# A helical minibinder against an AA1-like domain

The surface this binder covered lay across the strands and adjoining loops of an AA1-like domain-containing protein from Pleosporales. It was rich in tyrosines, with backbone groups and a few acidic side chains within reach. All structures and binding effects described here were computed, and none is an experimental finding.

Target sequence: MYLTTAILTTTLLTTLTSATIILGHANYNDGHKDTAVWIQGQDACAYTYMGHDSPCAYNGGNFVASNTFHYRIVNCDNGQPFTLQNEDGSKNAEAVLNPIDDLVHCPGGYTMGQTWVF

Starting binder, 91 residues: SLYEMFKRRAKMIHDQKLEMHKHHLERAESPEMFEEVYDFFVKPVKKLFALLAKNAREAGVPEVVEEIERYKERALKKGKEIFEERKREAS

Predicted starting complex, target first:
């Protein structure tokens, strides 16, 4: 039944396209910082590791978020807003600078700092 | 294909969580923290792979769930090995 399949596909796609991705850092007591992404409103302490430099340098900017979707961060050159791509390479969003002063304190002795929102 | 998409995501989760786990264990300041770090690895790994499997079933490709479970099992096994090695280094 084509109708049943189409309904399920549409519902799944609609449900899975509504995530706000945060780009920031995990800050350690020795001064080390990990580049991190997480979903707004979810546990930042379970961040997705993106290396310790540019997010574009880690695995070509590719990551799977806590919603199980694959994204890619591109345009990490100076003076350009980062761009978040969907799995198929289409543009999801451009980053907006949105730092939050309050840090999130995590088990294991690190803190999460938000810098950009997609 | 959807099958290959879910398989690729499972591999990415496996690699990402293990790399993060290595970093957390490396930066833990004392052996007392190793158990907390390990628990913080295990719970998100189980949760994320369970969600991926659920999404694969809902998308109509339940046949990839076996691959997803294999990646989960490999991640948990490797994560335990890394944790045990870190404990030995500190003893």
């Amino acid at each position: 039944m084509y109708l049943t399949t189409a309904i399920l596909t549409t519902t799944l796609l609609t449900t899975l396209t509504s995530a706000t991705i945060i780009l920031g850092h995990a800050n350690y007591n020795d001064g080390h910082k990990d580049t991190a992404v997480w979903i707004q409103g979810q546990d930042a302490c379970a961040y997705t590791y993106m290396g310790h430099d540019s997010p574009c340098a880690y695995n070509g900017g590719n990551f799977v978020a806590s919603n199980t979707f694959h994204y890619r961060i591109v345009n990490c050159d100076n003076g350009q807003p980062f761009t978040l791509q969907n799995e198929d390479g289409s543009k999801n969003a451009e980053a907006v600078l949105n730092p939050i002063d309050d840090l999130v304190h995590c088990p294991g002795g690190y803190t999460m700092g938000q810098t950009w929102v997609f | 294909s959807l099958y290959e998409m879910f398989k690729r995501r499972a591999k990415m989760i496996h690699d990402q969580k293990l790399e993060m786990h290595k970093h957390h264990l490396e930066r833990a300041e004392s052996p007392e923290m190793f158990e907390e770090v390990y628990d913080f690895f295990v719970k998100p790994v189980k949760k994320l792979f369970a969600l991926l499997a659920k999404n694969a079933r809902e998308a109509g490709v339940p046949e990839v769930v076996e691959e997803i479970e294999r990646y989960k099992e490999r991640a948990l096994k490797k994560g335990k090995e890394i944790f045990e090695e870190r404990k030995r280094e500190a003893s």

The binder's first helix ran from target E87, past V64 and Y49, to Y28 and H32. Its second helix lay against target P107, A46 and T68. Each trial mutated the baseline, meaning the best design up to that point.

## Trial 1: R27Q, L48P, L52K

Per the model, R27Q, L48P and L52K together severely impaired recognition of the target. No reliable complex emerged, so the new contacts could not be read. Binder R27 had hydrogen-bonded to target H32, and both leucines had rested against target T68. A proline within the second helix and a charge at a nonpolar contact were both plausible causes.

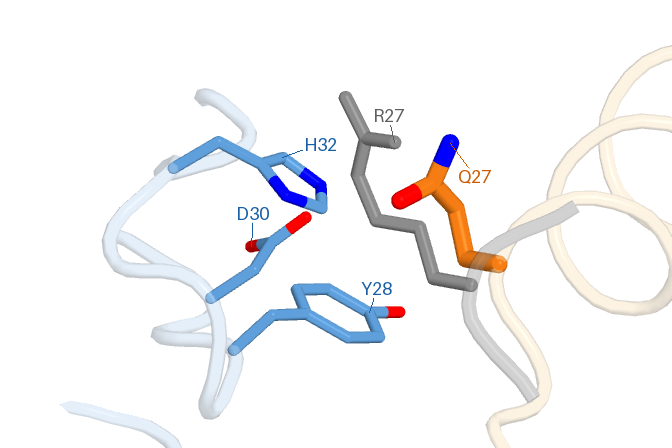
R27Q near target Y28, D30 and H32, with the old side chain gray, the new one orange and target residues blue. Only one of the repeated predictions is pictured each time, with dashes for its possible hydrogen bonds; a bond that most other predictions lack is treated as absent in the text.

## Trial 2: F40E, L48F

In the F40E, L48F variant, predicted recognition was about equal to the baseline's. Binder E40 traded target C45 and A46 for P107, while the larger F48 added target V64 and A65 to the leucine's contacts. The extra coverage brought no net benefit, and the starting design stayed.

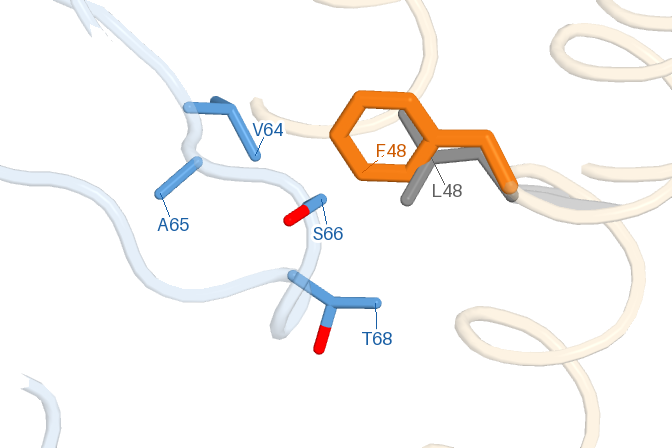
L48F beside target V64, A65, S66 and T68.

## Trial 3: H23R, R27Y, G79A

Next came H23R, R27Y and G79A, which helped predicted binding and became the baseline. Binder R23 gave up the histidine's hydrogen bond to target Y49 but reached target D34 for a salt bridge. Binder Y27 lay against target Y28, D30 and H32, losing the arginine's bond to H32. G79A made no lasting target contact, though alanine may have steadied the third helix. The credit could not be divided.

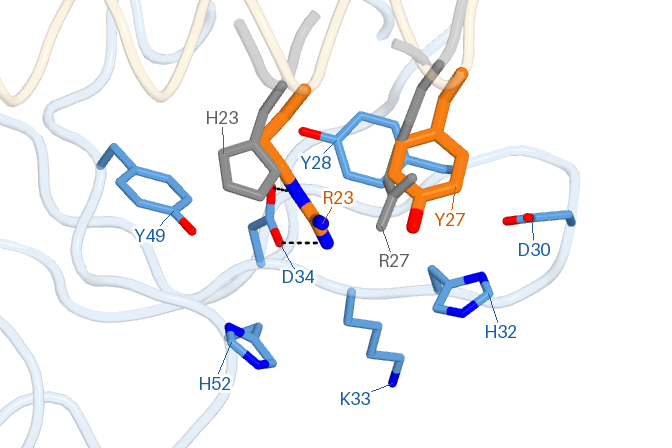
R27Y and H23R among target Y28, D30, H32, D34 and Y49.

## Trial 4: M12I, Q16Y, H24L

Together, M12I, Q16Y and H24L pushed predicted binding sharply downward. Binder I12 lost target N62. Binder Y16 found a hydrogen bond to target N59 but dropped the glutamine's bond to the target V64 backbone. Binder H24 had nestled among target Y28, Y47 and Y110, hydrogen-bonding to Y47; leucine could make no such bond and only grazed Y28 and Y110.

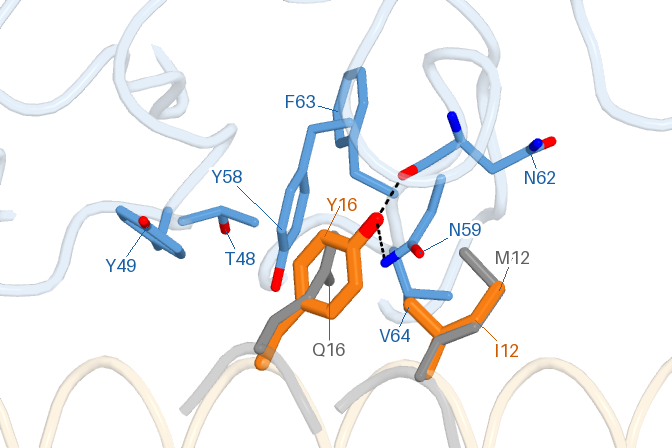
Q16Y and M12I near target Y58, N59, N62, F63 and V64.

## Trial 5: R8G, R9Y, F40W

The combination of R8G, R9Y and F40W was a predicted loss for binding. Both binder arginines had formed salt bridges with target E87. Glycine offered nothing in return, and tyrosine hydrogen-bonded to E87 but lost the bond to the target T68 backbone. Binder W40 kept only target P107. Removing the positive charge around E87 seemed a likely cost.

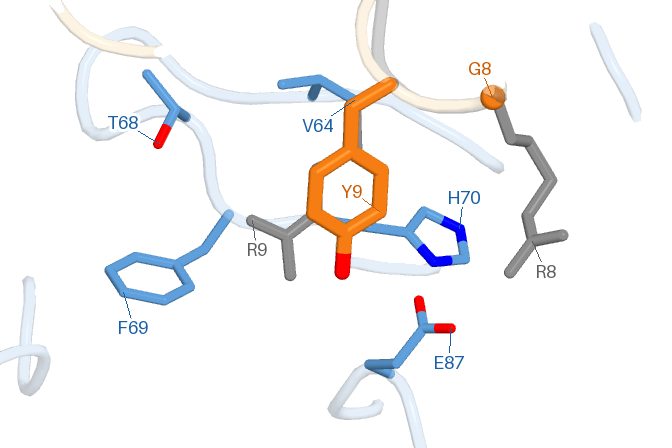
R9Y and R8G near target V64, T68, H70 and E87.

## Trial 6: Y27K, E36D, L52K

By the model's account, Y27K, E36D and L52K greatly weakened recognition. The binder could not be placed with confidence. The mutations removed the binder's ring beside target Y28 and H32, shortened its side chain at target P107, and put lysine where leucine had met target T68. Sharing L52K with trial 1 made that mutation a suspect, though it was never tested alone.

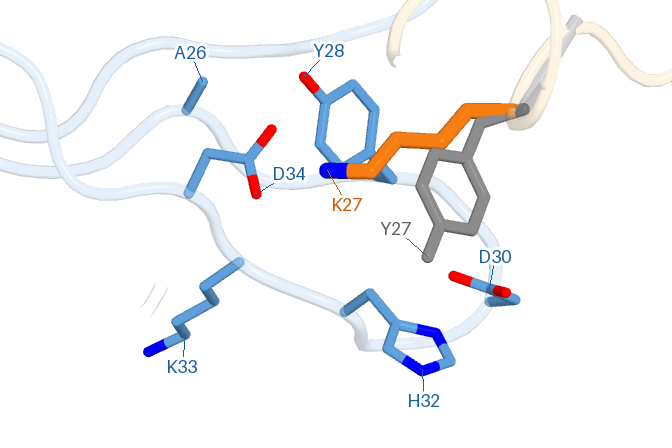
Y27K, laid onto the earlier design's pose, near target Y28, D30 and H32.

## Trial 7: E19D, E29K, L52M

With E19D, E29K and L52M, predicted recognition roughly matched the baseline, which was kept. Binder D19 gained a hydrogen bond to target Y58, while K29, in the binder's loop, let go of target N29. Binder M52 preserved the contact with target T68, as might be expected of another long nonpolar side chain.

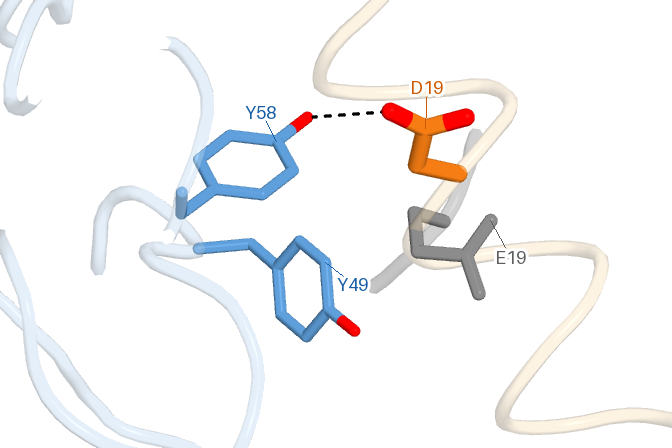
E19D beside target Y49 and Y58.

## Trial 8: M20R, H24A, F40E

Then came M20R, H24A and F40E, which left predicted binding essentially unchanged. Binder A24 lost target Y28 and Y47, and E40 sat unfavorably near the like charge of target D43. Binder R20, however, hydrogen-bonded to target Y110 and the C45 backbone, perhaps making up for the missing histidine. The variant was not carried forward.

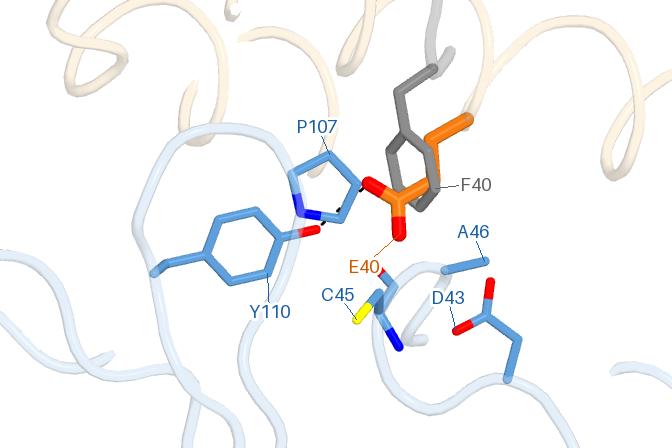
F40E near target D43, C45, A46 and P107.

## Trial 9: R8E, H24M

R8E and H24M moved predicted binding downward. Reversing the charge at binder position 8 removed its salt bridge with target E87. Binder M24 touched only target Y110, without the histidine's hydrogen bond to Y47. Either loss could have accounted for the result.

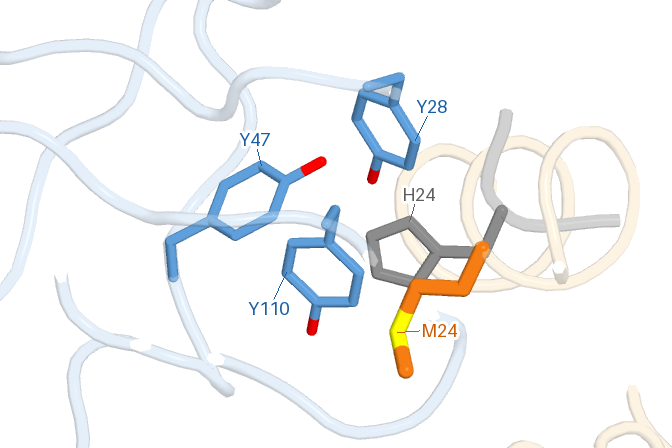
H24M among target Y28, Y47 and Y110.

## Trial 10: M20Q, E29D, F40H

M20Q, E29D and F40H amounted to a predicted gain, and the variant became the baseline. Binder M20 had simply leaned on target Y47; glutamine hydrogen-bonded to that residue's backbone and also reached Y49. Binder D29 kept the bond to target N29, and H40 retained only target P107. Satisfying a backbone group with an amide was an attractive explanation, but it was not isolated.

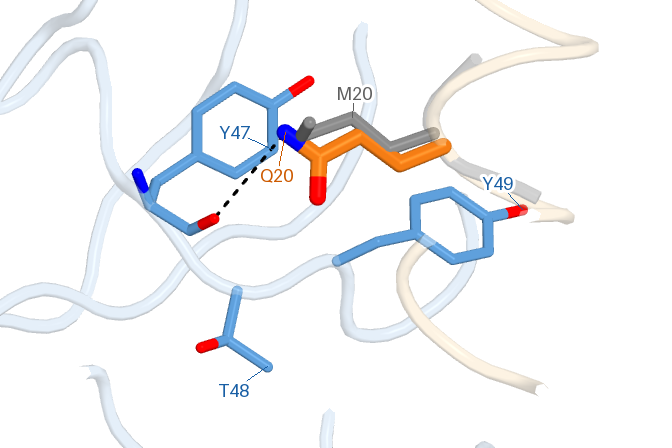
M20Q alongside target Y47, T48 and Y49.

## Trial 11: M12L, E36L, L48Q

Per the model, M12L, E36L and L48Q impaired recognition. Binder L12 held target V64 and H70 but lost N62 and F63, suggesting that methionine's unbranched reach suited this patch, as with isoleucine earlier. Binder L36 still met target P107, and Q48 exchanged contact with target S66 for a bond to the A65 backbone.

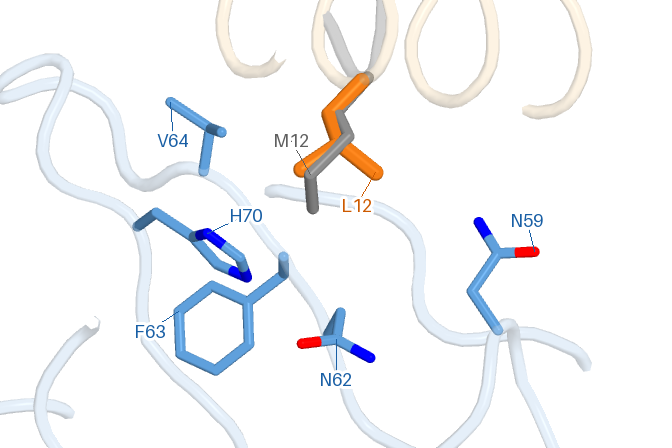
M12L near target N62, F63, V64 and H70.

## Trial 12: Q20R, R23L, L52V

In the Q20R, R23L, L52V variant, predicted recognition was much poorer than the baseline's. Binder R20 added hydrogen bonds to target Y110 and the C45 backbone. Binder L23 stayed on target Y49 but lost the D34 salt bridge, and the smaller V52 still touched target T68. Leucine may have suited the polar surroundings of position 23 poorly, but the contacts did not explain so large a drop.

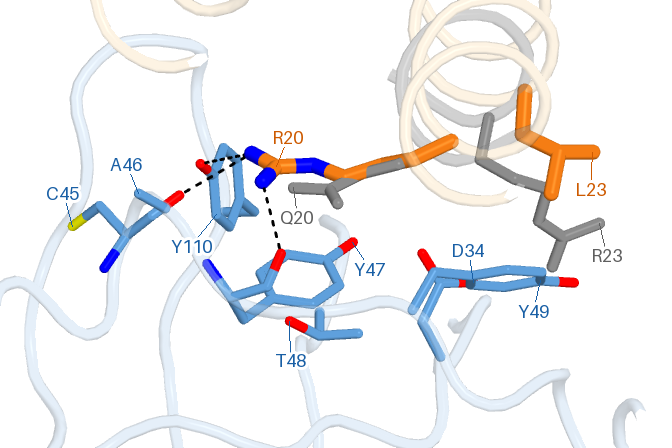
Q20R and R23L near target D34, C45, Y47, Y49 and Y110.

## Trial 13: Q16Y, R23K

The next pair was Q16Y and R23K, and it hurt predicted binding. Binder Y16 hydrogen-bonded to target T48 but left Y58, F63 and the V64 backbone. Binder K23 made no salt bridge with target D34. Neighboring binder K17 also lost its bond to the target Y47 backbone, hinting that the bulky ring had disturbed the helix's seating.

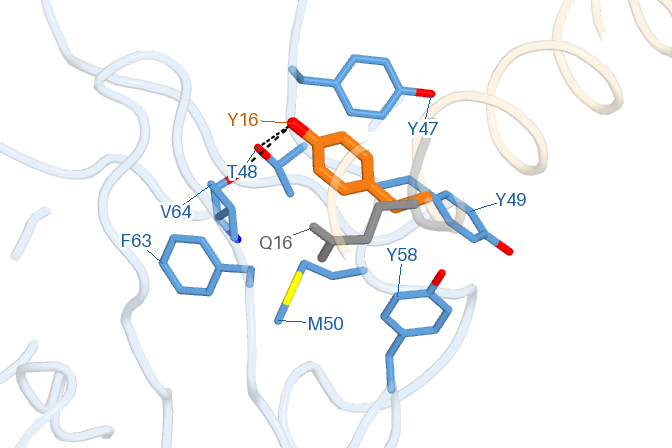
Q16Y among target T48, Y49, Y58, F63 and V64.

## Trial 14: Q16N, P44D

Q16N and P44D pushed predicted binding upward, giving a new baseline. The shorter binder N16 left the target V64 backbone and hydrogen-bonded to target Y58 and the Y49 backbone. Binder D44 touched target A46, where proline had made no lasting contact. Binder H24 and E36 also gained bonds, to target Y110 and the G108 backbone respectively. Removing a proline may have regularized the second helix, so either mutation could have contributed.

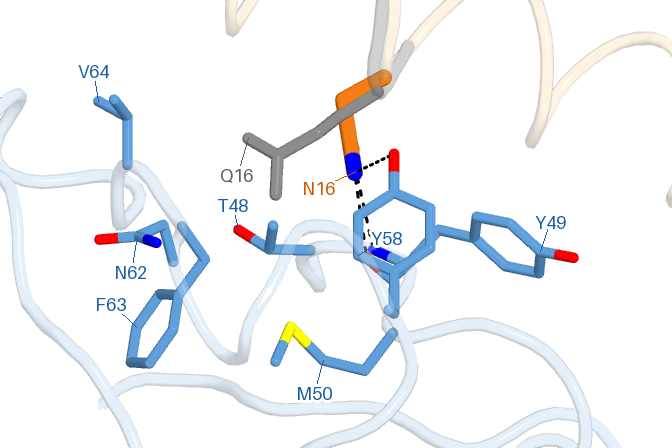
Q16N near target T48, Y49, Y58 and V64.

## Trial 15: R23E, D29L

R23E with D29L was about neutral for predicted binding, and the baseline stood. Binder E23 replaced the salt bridge with a like-charge approach to target D34, yet hydrogen-bonded to target H32. Binder L29 touched target N29 without bonding to it. The salt bridge thus appeared dispensable, at least with another polar contact available.

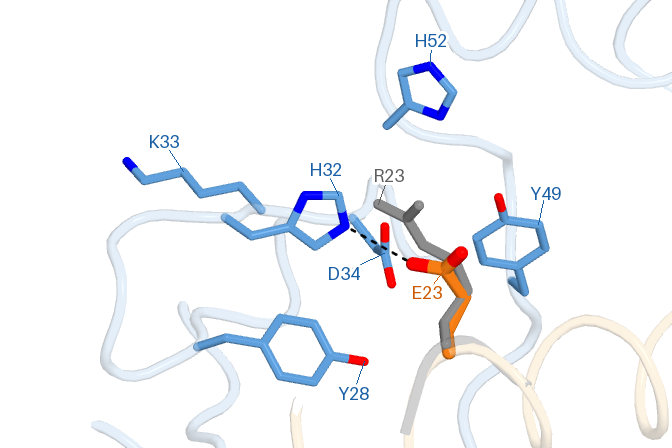
R23E near target H32, D34 and Y49.

## Trial 16: N16W, H24L

According to the model, N16W and H24L strongly impaired recognition. Binder W16 spread over target Y47, T48, Y49 and V64 but lost the asparagine's hydrogen bonds. Binder L24 lost those to target Y47 and Y110. As in trial 4, greasy bulk at these two positions seemed a poor substitute for well-placed polar groups.

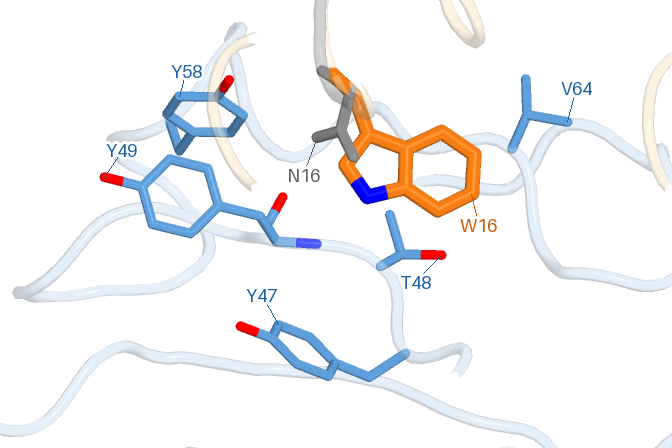
N16W against target Y47, T48, Y49, Y58 and V64.

## Trial 17: Y27H, D29E, H40F

In the Y27H, D29E, H40F variant, predicted recognition was level with the baseline, which remained in place. Binder H27 kept the tyrosine's neighbors and added a hydrogen bond to target D30. Binder E29 touched target N29 but lost the bond, and F40 traded a bond to the target C45 backbone for contact with A46. These exchanges may simply have balanced.

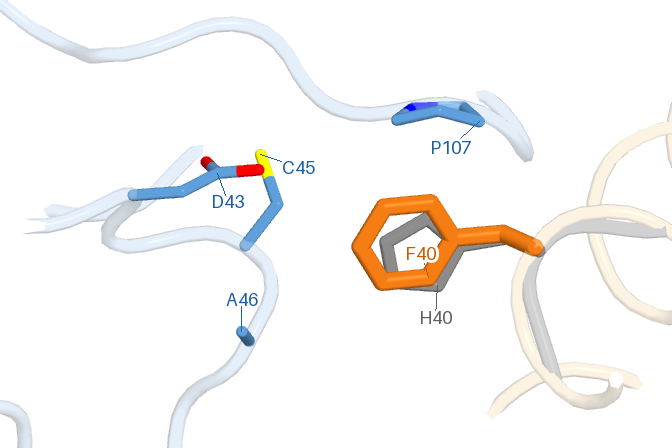
H40F near target D43, C45, A46 and P107.

## Trial 18: E19P, R23K, E36D

Now consider E19P, R23K and E36D, which made little difference to predicted binding and were not kept. Binder P19 left target Y49, and D36 lost the bond to the target G108 backbone and hardly reached P107. Binder K23 this time bridged to target D34 and hydrogen-bonded to H32, so lysine alone was unlikely to explain trial 13. The contacts did not reveal why a helical proline was tolerated.

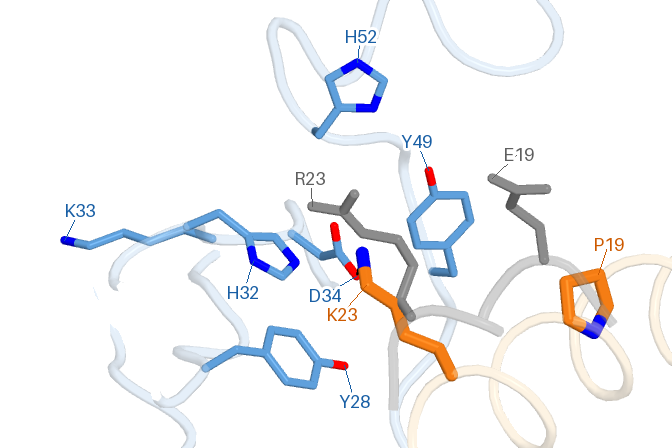
R23K and E19P near target Y28, H32, D34 and Y49.

## The final design

The best design came from trial 14 and carried Q16N, M20Q, H23R, R27Y, E29D, F40H, P44D and G79A. Its modelled interface was confident, and its predicted binding was far better than the starting design's.

Final sequence: SLYEMFKRRAKMIHDNKLEQHKRHLEYADSPEMFEEVYDHFVKDVKKLFALLAKNAREAGVPEVVEEIERYKERALKKAKEIFEERKREAS

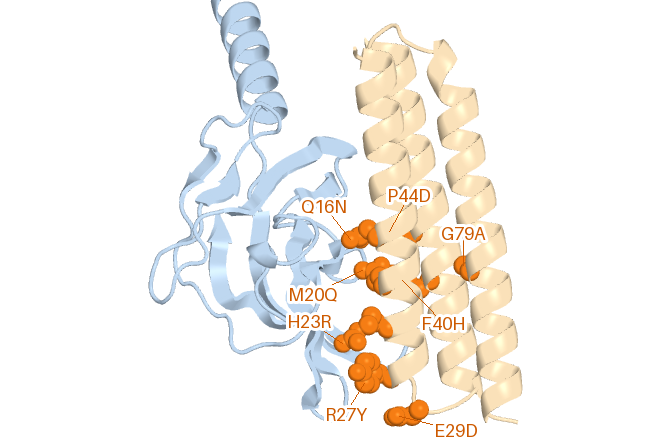
The whole final complex, with the target pale blue, the binder pale orange and side chains that differ from the start as orange spheres.

## What this target wants from a binder

Mutations always came in groups, so these preferences are inferences. The predictions favored a first helix with R8 and R9 facing target E87, and a flexible M12 over target N62, F63 and V64. In its middle they favored amides, N16 and Q20, bonding to the backbone of target Y49 and Y47. They also favored binder H24 among target Y28, Y47 and Y110; its replacement was tolerated only as alanine, accompanied by R20.

Binder position 23 accepted long charged side chains of either sign near target H32 and D34, and position 27 suited a tyrosine or histidine ring. On the second helix, leucine or methionine at 52 suited target T68, and leucine or phenylalanine served at 48. Binder positions 19, 29 and 40 were more forgiving.

The predictions argued against large aromatics at binder position 16, leucine or methionine at 24, branched side chains at 12, leucine at 23, lysine at 52, and removing the positive charge opposite target E87. Despite the target's many tyrosines, they favored compact hydrogen-bonding side chains at the center of the interface over added hydrophobic bulk.